# Substitutions in a minibinder against Chloropicon glutaredoxin

The target was glutaredoxin from Chloropicon, possibly a single domain of it: MPPKVILYTSSVSFGASTRGHTSNMKHILDSKGVKYEEVDLATNRERADEMVKVSGGERKLPQLHVDEKSYGGWDSVQELEDCGELSKILQV

The starting binder had 68 residues: SEEEEERFVQEGVRIIQKNYIAEPKDDTLNQLILGDRLEDFSPSERRMARRALKQIKELRKEYLAENQ

Every structure and outcome described here was predicted by computation, and none was measured.

1. The first design, G35→T/D36→L, came out behind the starting binder in the prediction. Both positions lay in the binder's loop after helix 2, where G35 grazed target S13 and D36 formed a salt bridge with target K60. The variant could not be placed reliably, but leucine cannot pair with a charge, and threonine may have restricted the loop.

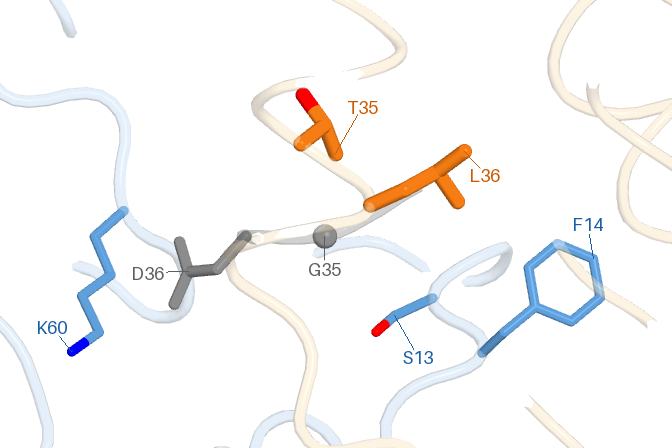
G35→T/D36→L laid onto the parent's pose near target S13, F14 and K60, with old side chains gray, new ones orange and target residues blue. Dashes in these pictures mark polar contacts in a single prediction; the text goes by what most predictions agree on, which may be fewer bonds.

2. L34→A/A49→D was predicted to destabilize the complex greatly. In the parent sequence, L34 on helix 2 lay against target V12 and F14, and A49 on helix 3 met the same phenylalanine. No dependable pose emerged. Trimming one nonpolar neighbor of the ring and charging another plausibly spoiled its surroundings.

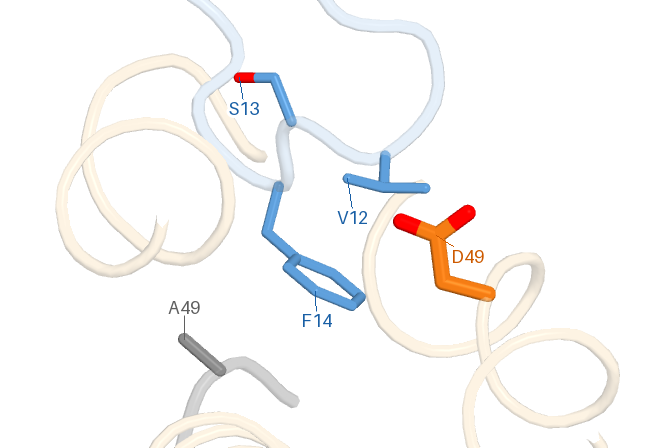
A49→D laid onto the parent's pose, with target V12, S13 and F14.

3. N19→S/E45→S was far inferior by the score. N19 on helix 1 had only brushed target A42, T43 and R45, whereas E45 on helix 3 had covered target F14, G15 and A16 and hydrogen-bonded to the A16 backbone. Serine may have been too short to do the same, though the variant's placement was uncertain.

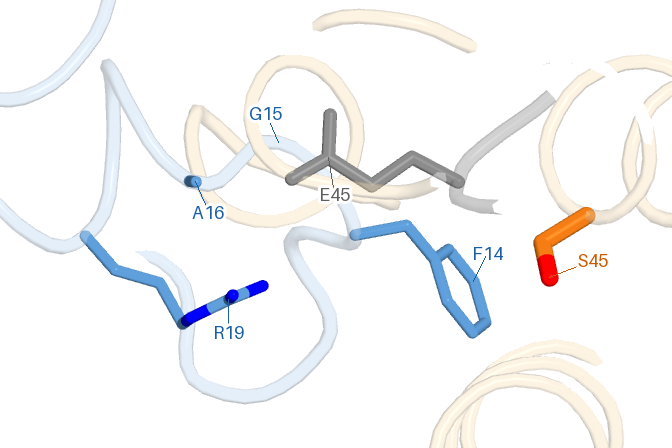
E45→S laid onto the parent's pose, with target F14, G15, A16 and R19.

4. N19→W/A49→M was expected to hurt. It put a bulky ring where the binder had lightly met target A42, T43 and R45, and a long side chain where alanine had fitted against target F14. Crowding was a reasonable guess, with no trustworthy pose to confirm it.

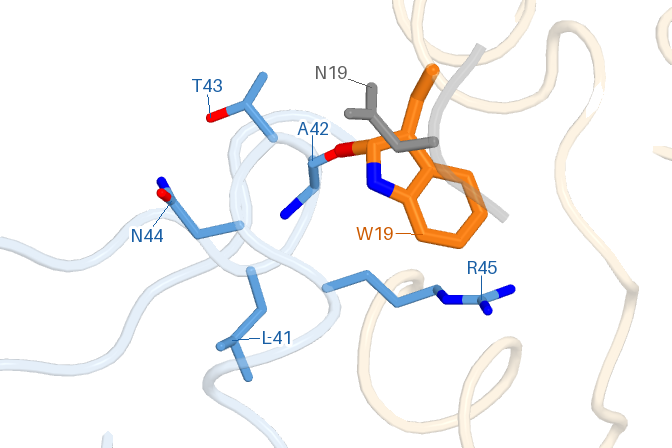
N19→W with target residues L41 through R45.

5. I16→R/L32→W came out far behind in the prediction. I16 on helix 1 had rested on target V12, and L32 on helix 2 on target L41. The new contacts were unresolved, but these aliphatic pairings may have been unable to accommodate a charge or a much larger ring.

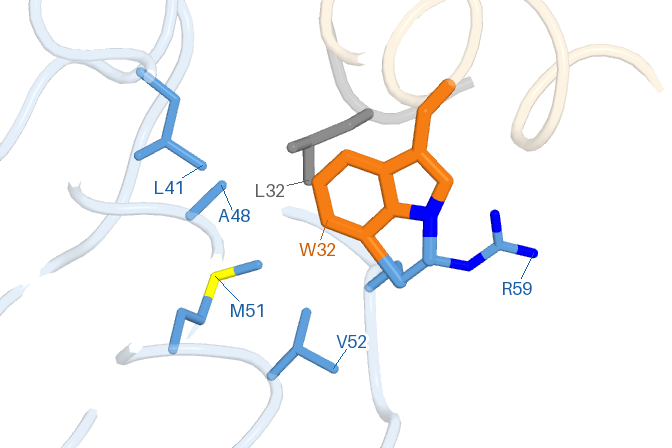
L32→W with target L41, A48, M51, V52 and R59.

6. With E23→N/A49→L, the design was much inferior by the score, and its binding mode was uncertain. Neutral asparagine could not keep the salt bridge from E23, in the loop after helix 1, to target R45. Leucine again added bulk beside target F14, so either substitution could have been responsible.

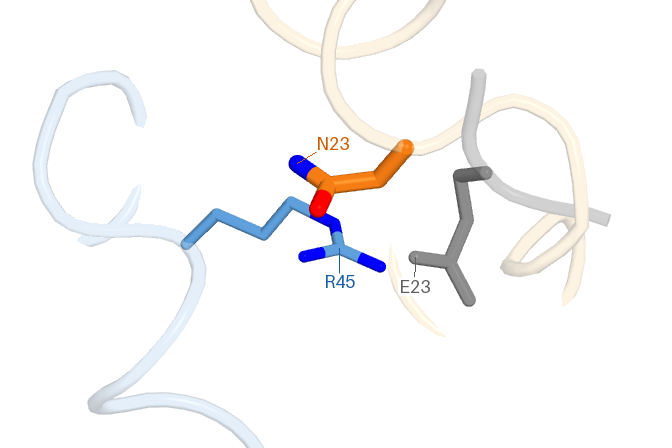
E23→N laid onto the parent's pose, with target R45.

7. I33→V/M48→F was predicted to destabilize the complex. I33 on helix 2 had touched target V12, L41 and A42 while its backbone hydrogen-bonded to target S10, and M48 on helix 3 had leaned on target F14. Valine offered less nonpolar surface and phenylalanine less flexibility, but without a reliable pose these remained possible reasons only.

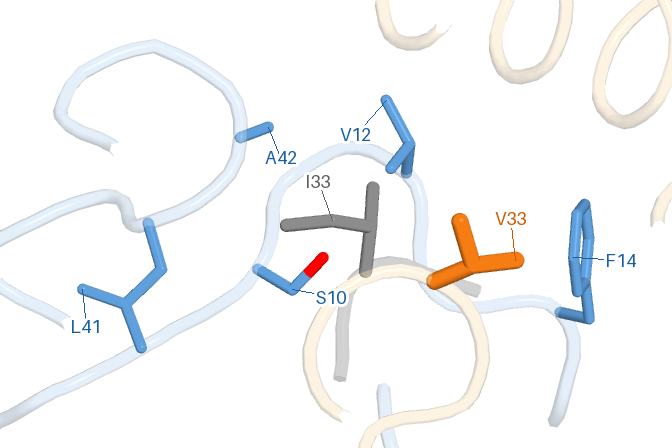
I33→V with target S10, V12, F14, L41 and A42.

8. F8→I/G35→D was expected to hurt badly, and gave no convincing arrangement of the two chains. F8 on helix 1 had made an aromatic contact with target F14, which isoleucine could not reproduce. Near target S13, the binder's loop may also have needed backbone angles that glycine adopts easily.

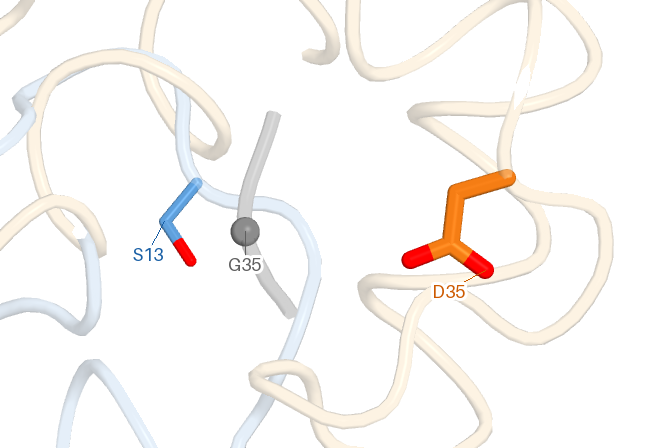
G35→D laid onto the parent's pose, with target S13.

9. The prediction put Y20→F/E45→N far behind the parent sequence. Y20 on helix 1 had lain against target A42 and R45 and hydrogen-bonded to the backbone of target L41. Phenylalanine lacked the hydroxyl, and asparagine had less reach toward target A16. Both bonds to the target backbone may have gone, although the pose was too uncertain to tell.

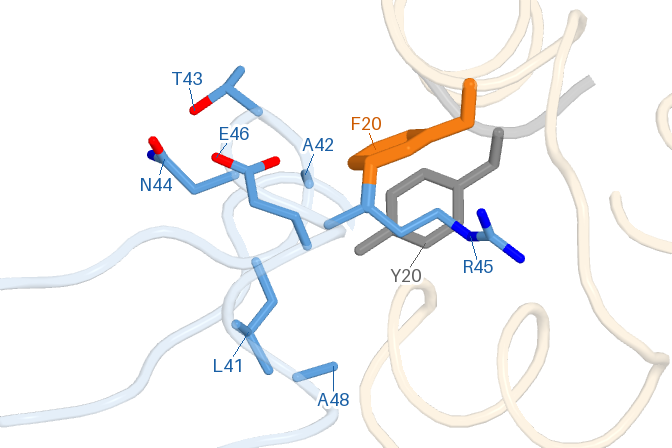
Y20→F with target L41 through E46, and A48.

10. Y20→L/A49→R was far inferior by the score, with no credible pose. Leucine removed both ring and hydroxyl near target L41, and arginine brought bulk and charge toward target F14. Every replacement of binder A49 had been larger and had accompanied a setback, suggesting a tight space, though none was tested alone.

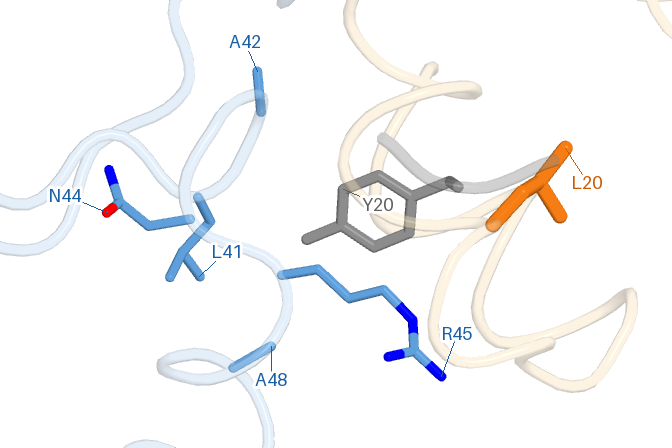
Y20→L laid onto the parent's pose, with target L41, A42, N44, R45 and A48.

11. G12→K/E23→D came out ahead in the prediction and replaced the starting binder as the parent sequence. G12 on helix 1 had scarcely reached target V12. Lysine lay along target V12 and F14 and hydrogen-bonded to the backbone of target S11, a role suited to its long hydrocarbon stem and polar tip. D23 kept the salt bridge to target R45 and also pressed against that residue, while binder I15 lost contact with target A42. The lysine's contacts offered a likely explanation, but its effect was not isolated.

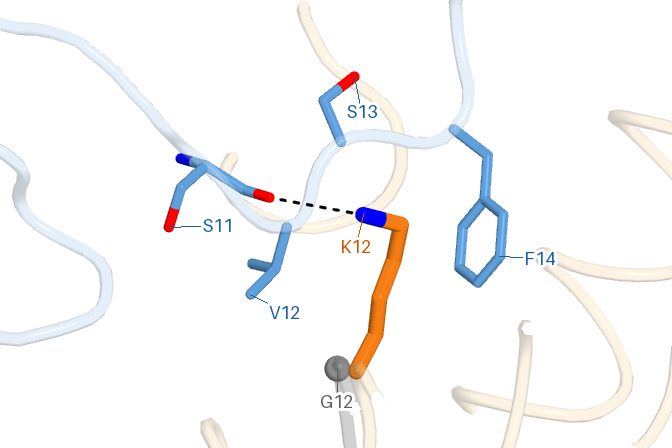
G12→K with target S11, V12, S13 and F14.

12. A22→D/Q31→Y was predicted to stabilize the complex, and both substitutions were carried forward. Loop residue A22 had lacked a steady partner, whereas aspartate formed a salt bridge with target R45, as binder D23 lost its own. On helix 2, tyrosine lay against target R59 as glutamine had, perhaps offering a broader face. Elsewhere, binder N19 gained a hydrogen bond to the backbone of target A42, Y20 settled against target L41, and the I33 backbone bonded to target S13. The benefit may thus have been spread across the interface.

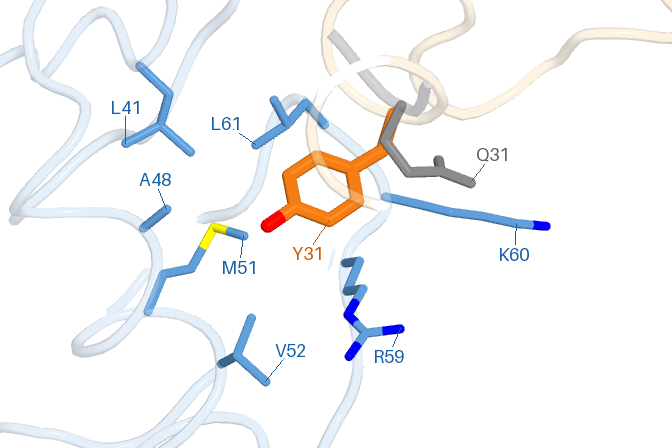
Q31→Y with target residues including L41, R59, K60 and L61.

13. I33→V/M48→H was about level by the score, so the parent sequence stayed. Both new side chains still touched target F14. Position 33 lost its backbone hydrogen bonds to target S13 and F14, and binder D36 lost a hydrogen bond to target H21 and its contacts with target L61. The contacts did not explain why these losses cost so little.

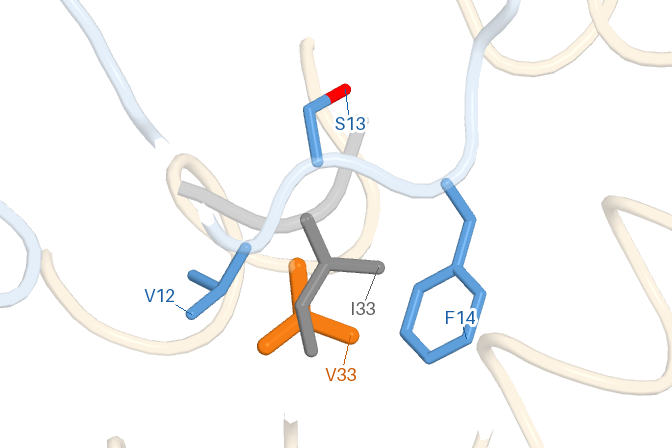
I33→V with target V12, S13 and F14.

14. D22→H/M48→T was expected to hurt and was not kept. Threonine still met target F14, but histidine found no steady partner, and binder D23 resumed the salt bridge to target R45. Backbone hydrogen bonds from N19 to target R45 and from L32 to target S13 disappeared, as did the nonpolar contact of Y20 with target L41. This suggested that an acid at 22 helped seat the binder, although threonine may have shared the blame.

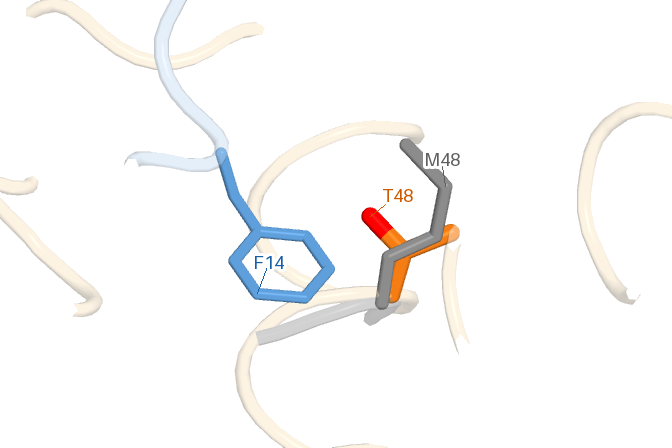
M48→T with target F14.

15. Y20→E/I33→M came out behind in the prediction, leaving the parent sequence unchanged. Glutamate made a salt bridge and a backbone hydrogen bond with target R45, but gave up tyrosine's contacts with target L41 and A42. Methionine kept its hold on target F14 and reached V12, while losing the bond to target S13. Binder N19 lost its hydrogen bonds to target A42 and R45, and D36 came near the like charge of target E58. The new salt bridge apparently did not make up for these changes.

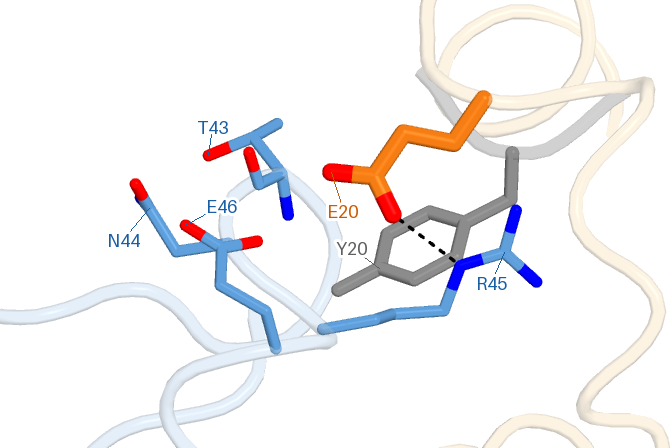
Y20→E, with the old binder laid onto the new pose, beside target T43, N44, R45 and E46.

16. L34→F/F41→M was superior by the score and became the parent sequence. Local contacts hardly explained it: F34 only skimmed target S13 and T18, as leucine had, and loop residue M41 covered target F14 and G15, as phenylalanine had. Elsewhere, binder D36 gained hydrogen bonds to target T18, and N19 closed against target A42. Meanwhile K25 lost a salt bridge to target D49, I33 its bond to target S13, and D40 its contact with target S17. The pair may have subtly reseated the loop after helix 2.

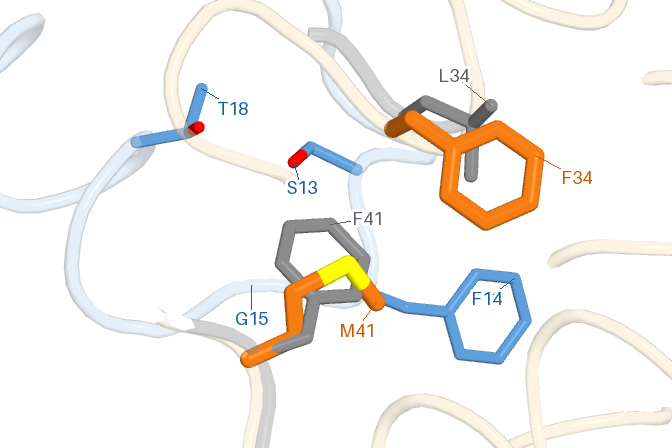
L34→F/F41→M with target S13, F14, G15 and T18.

That last design was the best overall. It carried G12→K/A22→D/E23→D/Q31→Y/L34→F/F41→M, came out far ahead of the start in the prediction, and had a confidently modelled interface.

Its sequence was: SEEEEERFVQEKVRIIQKNYIDDPKDDTLNYLIFGDRLEDMSPSERRMARRALKQIKELRKEYLAENQ

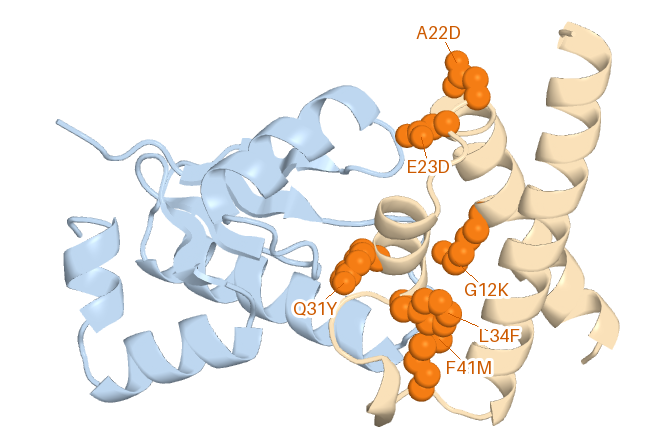
The whole final complex, with the target pale blue, the binder pale orange and side chains that differ from the start as orange spheres.

The predictions favored a binder that enclosed target F14 in mostly nonpolar surface, supplied by F8, I33, M41, M48, A49, A52 and the stems of K12 and E45. Next to it, binder K12, I15 and I16 covered target V12. They also favored side chains able to hydrogen-bond to the target's backbone: K12 to target S11, N19 to target A42, Y20 to target L41 and E45 to target A16.

Around that core, the favored design matched the target's charges, with D22 and D23 at target R45, D27 at target R59 and R37 at target D75. Binder Y31 lay against target R59 and K60, and D36 hydrogen-bonded to target T18, H21 and L61.

Because substitutions always came in pairs, the cautions about single positions remained inferences. The predictions argued against enlarging binder A49, replacing Y20 or G35, shortening E45, removing the acids at 22, 23 or 36, and placing a charge at 16. They leaned toward keeping the nonpolar core snug while extending contacts from small residues, such as those at 12 and 22, that had made little or no contact with the target.